Side-chain replacements in a minibinder against CoA pyrophosphatase

The binding site on this CoA pyrophosphatase from Actinomycetes poses a mixed chemical problem. Its strands and loops present aromatic and aliphatic side chains alongside several arginines, so a binder must cover nonpolar surface while accommodating positive charge. The binder here is a helical protein of 75 residues. All structures and effects on binding are computed, and none is measured.

Target sequence: MSGERPGSAAAAQDDTQAPGWLRDLAARAGRPEGTAPWARMLPPGGQPGHRQSAVLLLFAGSHPGDGSGVPADLSILLTERAHTLRSHPGQVSFPGGRAEPLDPDLTATALRETHEEVGVEPASVAVAGRLPPLSLVVSSHDVSPVLGWWARPGRAWAREPREVARVLQVPVADLAHPAHRFRVGHPGGWVGPAFQAEDLVVWGFTAMVLDGILRLGGWELPWDESDVRPVP

Starting binder: RRYGADYDEMRRVFRKVFYEVAAEELPDWGEEELEAMFEFFFRRFWDQVLKTGQENDDEDIEDYIRWFLVMFGLL

Predicted complex (target, then binder):
């Protein structure tokens, strides 16, 4: 019996599924014990916010041979926003945006917004699941991170240059590297995780999501948690 | 123009700048939601002004507001 796995059609069947390690990560994130990395960002009392947004955590890397391992070259797609604070470098975020009435669900929101912003085709992404909604405590606004695998990698660029200045494919190993990890403090007393990604500092909501992903994925290395710098 | 520890003056200026930024970045947000966000941001900003004694101009205030928006995933 000829297997469908060696041909284009067989590869497409395998390529349309997220890798086992990513599906396992999504499953762990959905269990109560797996929400610990984001516990302070979960909606109070479990109540959904009135406003819903979604972002795409789009992973890419070498094709997993037997589907069992995390690729050594694993990367995640980030954007530099076009609007910059006058005293700060460009903000780094996941692609994404607000749910619209025509979106059938928040996964569709994440895929639609990612296509609009950076040109990734929705059909090229194998979705593994979502993290729990993360709440803005004061605003009744939830952000749902969607876990995706770029099964058919293509071009990603600042397709909407009014919103995106640059697309970054950042190695997860670089995010986890101790020399690239620190914390940022704000004069108002907030302290949160930060990452050096090329010439940019990832901080705020995006860094909080990445911090939790490194922990849940088991990718965190020891780093100097006492290294607190001013907000860039 | 720089502003110091005059609560009413600072609140008025902060509100002005907050709603200017919100019009640009949060056009689909309702008035009640924006007012709650303004109150939350201003309370924390004011605590920082009292703690540091630092004067601020409109640009400092805008940077602070945009910083909060990044922290909360709105930018």

Each variant is made from, and compared with, the baseline, meaning the best design so far.

Variant 1. The replacement is glycine 73 to phenylalanine, in the binder's terminal loop, where glycine grazes target Leu136 and Phe205. It is predicted to be damaging and is dropped. No reliable binding pose emerges, so crowding by the ring is only a possible explanation.

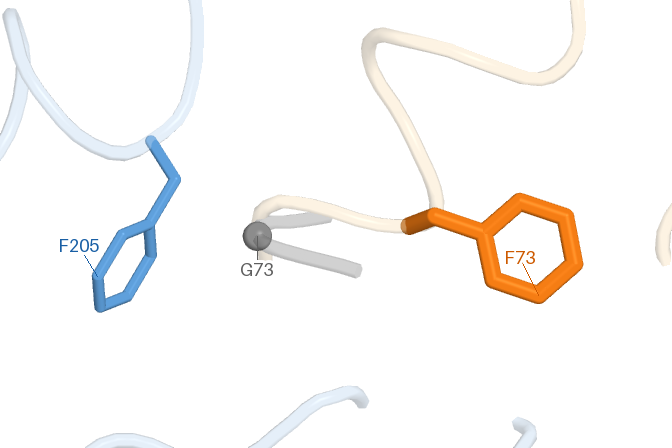
Glycine 73 to phenylalanine, overlaid on the baseline pose near target Phe205, with the old residue gray, the new one orange and the target blue. Only one of the repeated predictions is pictured each time, with dashes for its possible hydrogen bonds; the text counts only contacts that most of the models share.

Variant 2. Phenylalanine 72 to alanine removes a helix 3 ring that rests on target Trp190. This is expected to enhance affinity and becomes the baseline. Ala72 only brushes target Val138, His141, Val143 and Phe205, while binder Met71 takes up contact with Trp190. Although some other contacts disappear, a small residue may let the helix settle more comfortably.

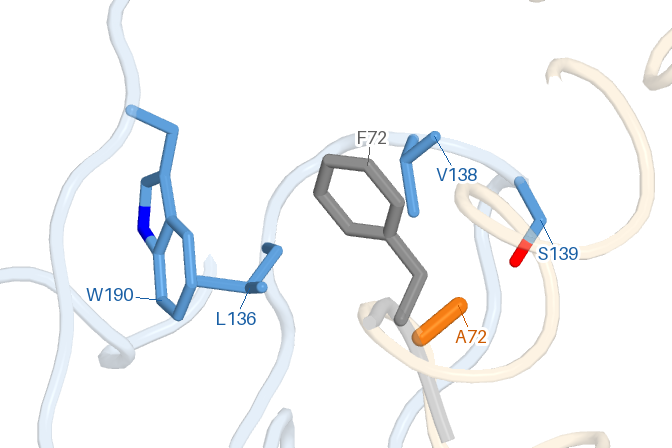
Phenylalanine 72 to alanine, with target Leu136, Val138, Ser139 and Trp190.

Variant 3. Arginine 44 to lysine alters a helix 2 residue in marginal contact with target Val137. The replacement is predicted to be tolerated, without gain, and the baseline stays. Lys44 finds no lasting partner, suggesting that neither side chain contributes much directly.

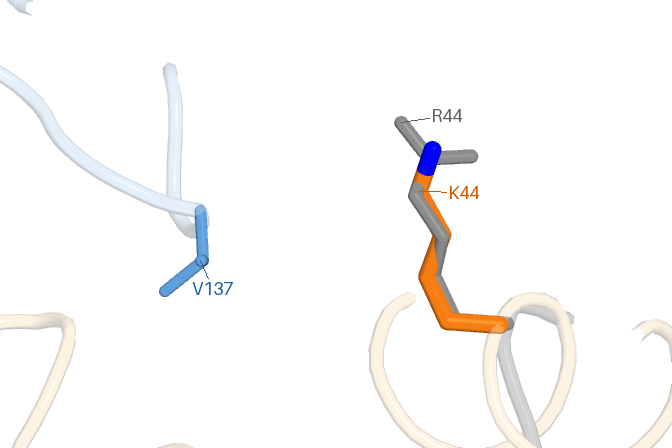
Arginine 44 to lysine, with target Val137.

Variant 4. Helix 3 receives tyrosine 64 to alanine and tryptophan 67 to phenylalanine. Both old rings lie against target His186, and the tryptophan also meets target Trp190 and Trp203. The pair is predicted to be advantageous and is carried forward. Phe67 keeps those partners, while Ala64 has no stable contact. Reduced crowding near His186 is plausible, but neither replacement can be credited alone.

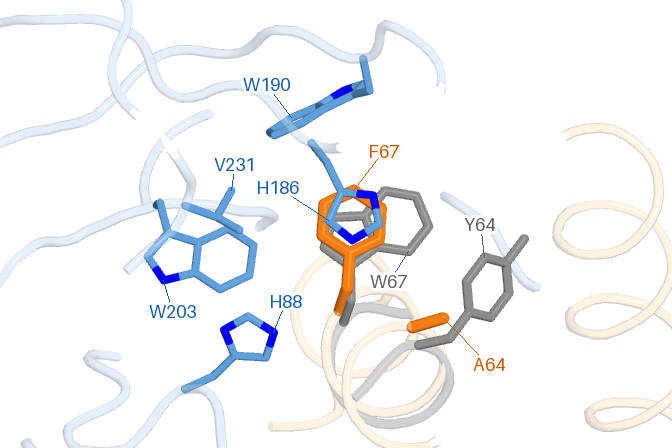
Tyrosine 64 to alanine and tryptophan 67 to phenylalanine, with target His186, Trp190 and Trp203.

Variant 5. Valine 70 to leucine enlarges a helix 3 residue that contacts target Gln91 and Trp203 and shares a backbone hydrogen bond with target Phe205. The change is expected to reduce affinity, so valine remains. Leucine keeps the packing partners, but the binder shifts and the hydrogen bond is lost. The longer side chain may hold the backbones apart.

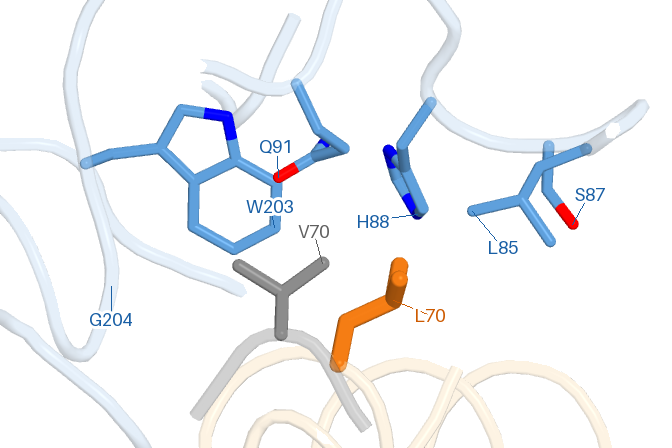
Valine 70 to leucine, with target Gln91, Trp203 and Gly204.

Variant 6. Leucine 74 to asparagine puts an amide where the terminal loop leans on target His141. The variant is predicted to be damaging and is set aside. Asn74 hydrogen-bonds to His141, but the pose moves, and binder Phe40 and Phe41 lose target Ser139 and Val138, respectively. The new bond apparently cannot make up for the lost packing.

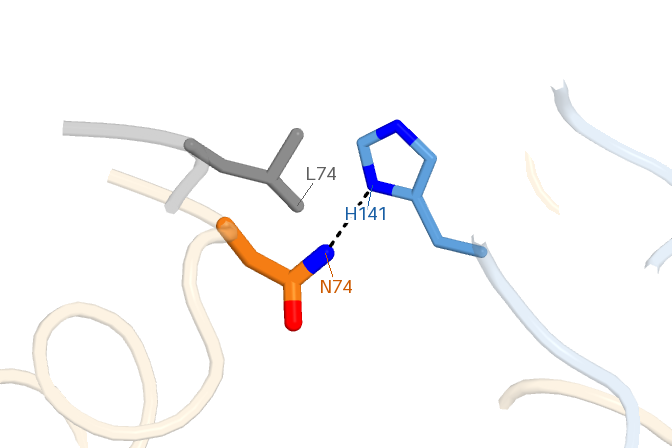
Leucine 74 to asparagine, with target His141.

Variant 7. Leucine 75 to arginine changes the binder's last residue, which lies against target Arg81. Predicted affinity is essentially unchanged, and leucine stays. Arg75 brings a like charge close to Arg81, while binder Met71 gains contact with target Met208. A mobile, solvated chain end may soften the repulsion.

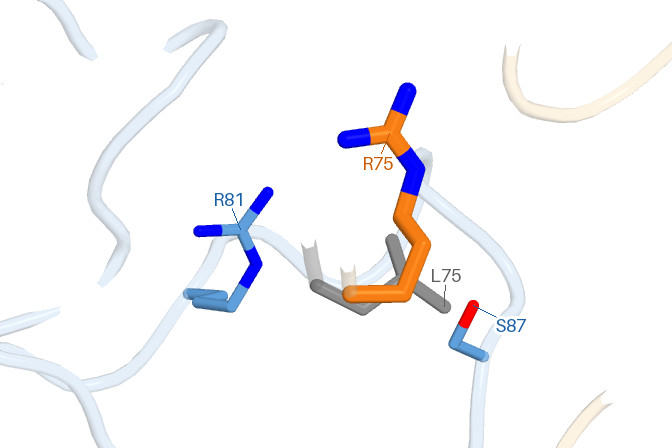
Leucine 75 to arginine, with target Arg81 and Ser87.

Variant 8. Glutamate 33 to lysine is combined with alanine 72 to proline. In helix 2, Glu33 forms a salt bridge with target Arg51; in helix 3, Ala72 skims a patch including target Leu136, Val137 and Phe205. The pair is predicted to be severely damaging and is discarded. No dependable pose is found. Charge reversal could repel Arg51 and proline could distort the helix, but this variant cannot separate the effects.

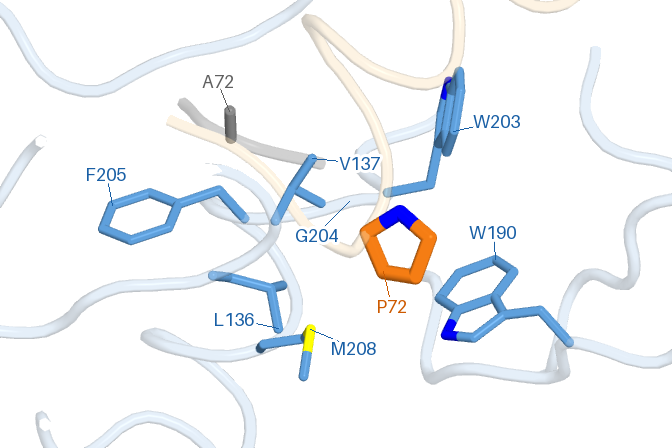
Alanine 72 to proline, overlaid on the baseline pose near target Leu136, Val137, Trp190 and Phe205.

Variant 9. Alanine 72 to methionine extends a flexible chain from the position that skims this nonpolar patch. It is expected to reduce affinity, and alanine is retained. Met72 packs against target Leu136, but binder Trp29, Glu33 and Phe40 each lose a packing contact. As with the original phenylalanine, bulk here seems to compromise the wider fit.

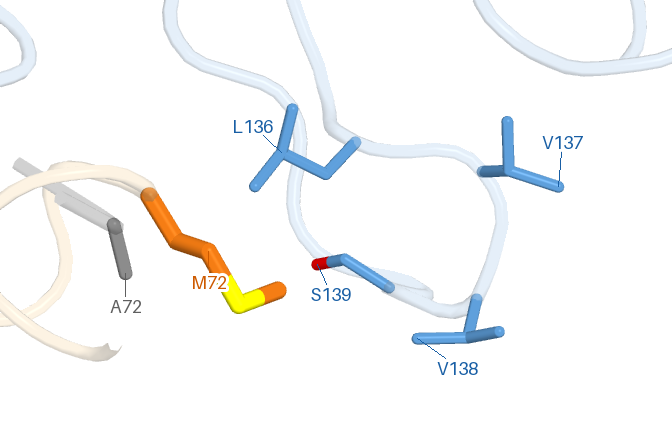
Alanine 72 to methionine, with target Leu136, Val137, Val138 and Ser139.

Variant 10. Aspartate 63 to serine removes a charge from helix 3, where aspartate hydrogen-bonds to target Ser87 and makes a backbone hydrogen bond with target His88. The replacement is predicted to be advantageous and enters the baseline. Ser63 bonds to target His186 instead, and binder Gln48 and Ala64 gain packing against target Trp190. The small hydroxyl side chain may let both helices engage this region more closely.

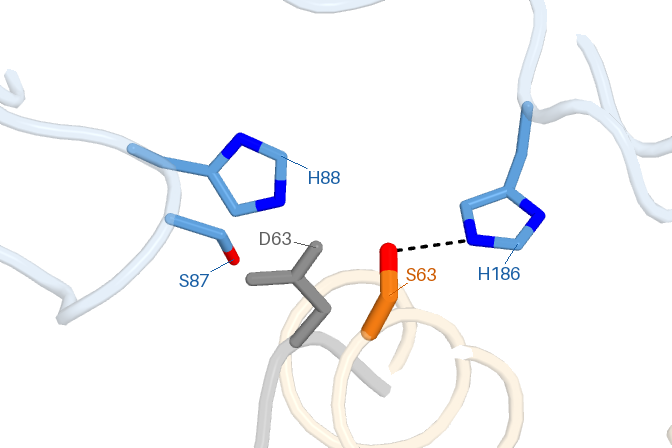
Aspartate 63 to serine, with target Ser87, His88 and His186.

Variant 11. Glutamate 24 to isoleucine accompanies phenylalanine 68 to tryptophan. Glu24, in helix 1, just reaches target Arg86, and Phe68, in helix 3, rests on target Trp190. Together they are expected to reduce affinity, and neither is kept. Ile24 remains peripheral, whereas Trp68 meets target Val137 instead of Trp190, and the bond from binder Ser63 to target His186 disappears. The larger ring may disturb its neighbors, though its effect is not isolated.

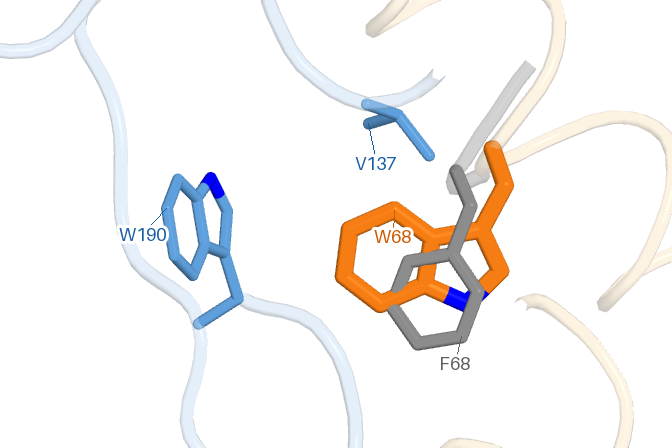
Phenylalanine 68 to tryptophan, with target Val137 and Trp190.

Variant 12. Phenylalanine 67 to tryptophan enlarges the ring that contacts target His186, Trp190, Trp203 and Val231. This is expected to enhance affinity and is adopted. Trp67 keeps those partners and adds target Val184, Gly185 and Val191, probably filling the site more completely. The gain in variant 4 may therefore have come from binder Ala64, although position 63 has changed since then.

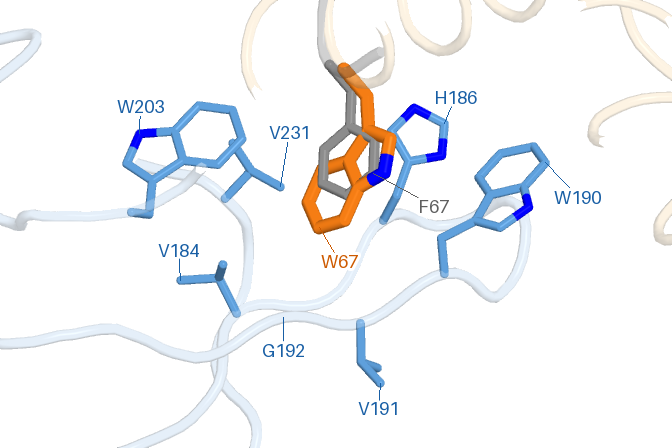
Phenylalanine 67 to tryptophan, with target Val184, His186, Trp190, Val191 and Trp203.

Variant 13. Arginine 44 to lysine recurs, with the arginine now lightly touching target Trp190. It is again predicted to be tolerated, leaving the baseline as it is. Lysine makes the same faint contact, so these long cationic side chains appear interchangeable here.

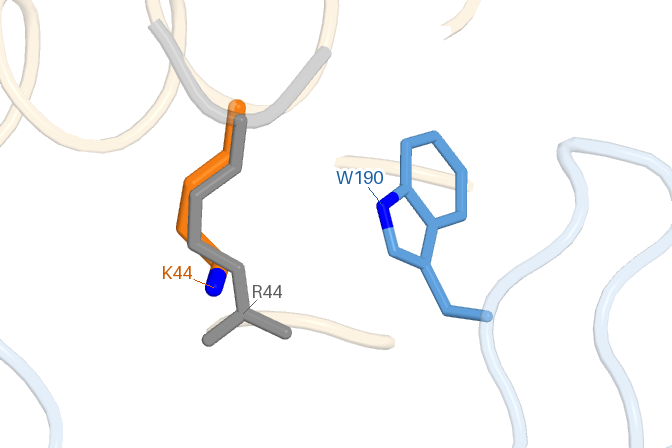
Arginine 44 to lysine, with target Trp190.

Variant 14. Helix 3 takes glutamate 62 to tryptophan and alanine 64 to phenylalanine. Glu62 forms a salt bridge with target Arg86, while Ala64 contacts target Trp190 and has a backbone hydrogen bond with target His186. The combination is predicted to be damaging and is dropped. Trp62 lies against target Arg86 and His88, and Phe64 against His186. This packing apparently fails to repay the lost interactions, though either replacement could be responsible.

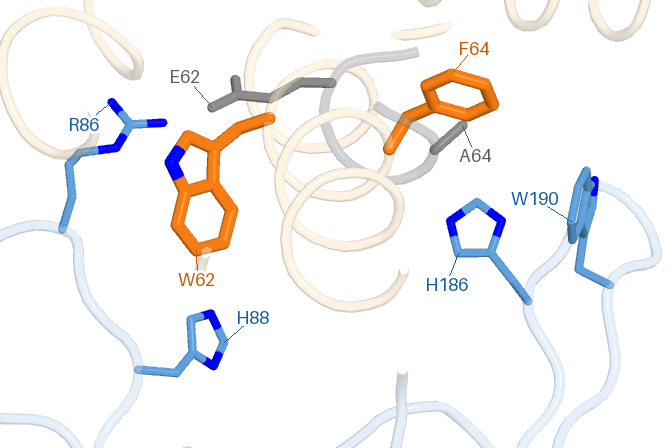
Glutamate 62 to tryptophan and alanine 64 to phenylalanine, with target Arg86, His88, His186 and Trp190.

Variant 15. Glutamate 33 to arginine reverses the charge of the residue paired with target Arg51. It is expected to reduce affinity sharply, so glutamate stays. The complex cannot be modelled with confidence, but trading a salt bridge for repulsion is a likely cause. Lysine at this position may likewise have been enough to impair variant 8.

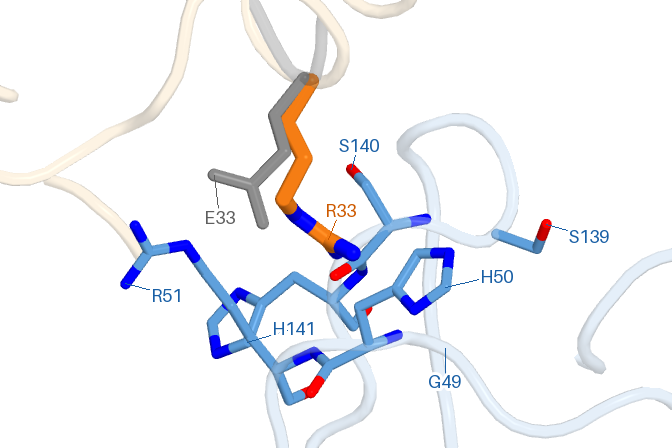
Glutamate 33 to arginine, overlaid on the baseline pose near target His50, Arg51 and His141.

Variant 16. Arginine 44 to valine puts a short, branched side chain where arginine grazes target Trp190. The change is predicted to be damaging and is not retained. Val44 packs against Trp190, but binder Met71 loses target Trp203. Since lysine is tolerated, the cost may lie in the missing charge or in valine's weaker preference for helices.

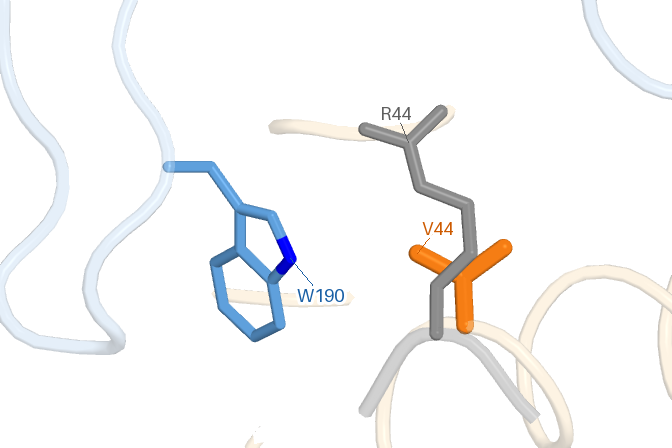
Arginine 44 to valine, with target Trp190.

Variant 17. Phenylalanine 45 to valine shrinks a helix 2 residue that rests on target Trp190. This is predicted to be strongly damaging, and the baseline stands. Val45 only skims target Gly188, while binder Gln48 loses Trp190 and binder Gln54 loses its hydrogen bond to the backbone of target Pro187. The ring probably both covers Trp190 and supports the surrounding contacts.

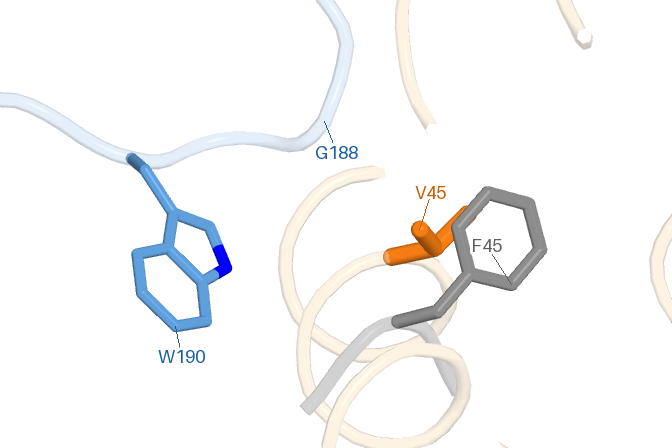
Phenylalanine 45 to valine, with target Gly188 and Trp190.

The best design overall is variant 12, which has a confidently modelled interface and is predicted to bind far better than the start. It carries aspartate 63 to serine, tyrosine 64 to alanine and phenylalanine 72 to alanine, with position 67 back at tryptophan.

Final binder: RRYGADYDEMRRVFRKVFYEVAAEELPDWGEEELEAMFEFFFRRFWDQVLKTGQENDDEDIESAIRWFLVMAGLL

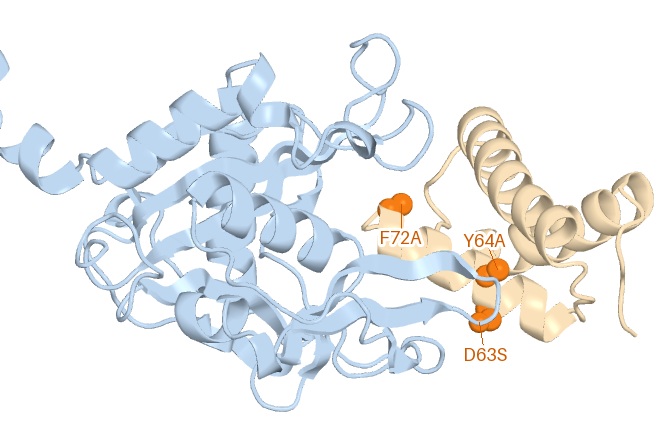
The final complex, with the target pale blue, the binder pale orange and side chains that differ from the start as orange spheres.

For this target, the predictions favor aromatic binder residues around target Trp190, especially Phe45 and Trp67, with Phe68 alongside. They favor small residues nearby: serine at 63 to hydrogen-bond with target His186, alanine at 72 and, less certainly, alanine at 64. Binder Val70 suits the backbone hydrogen bond to target Phe205, and binder Leu74 supplies nonpolar contact with target His141.

The target's arginines are modelled with acidic partners, most clearly binder Glu33 at Arg51 and more tentatively binder Glu62 at Arg86. Binder position 44 accepts arginine or lysine, and 75 accepts leucine or arginine. The predictions disfavor positive charge at 33, valine at 44 or 45, asparagine at 74, and added bulk at 70, 72 or 73.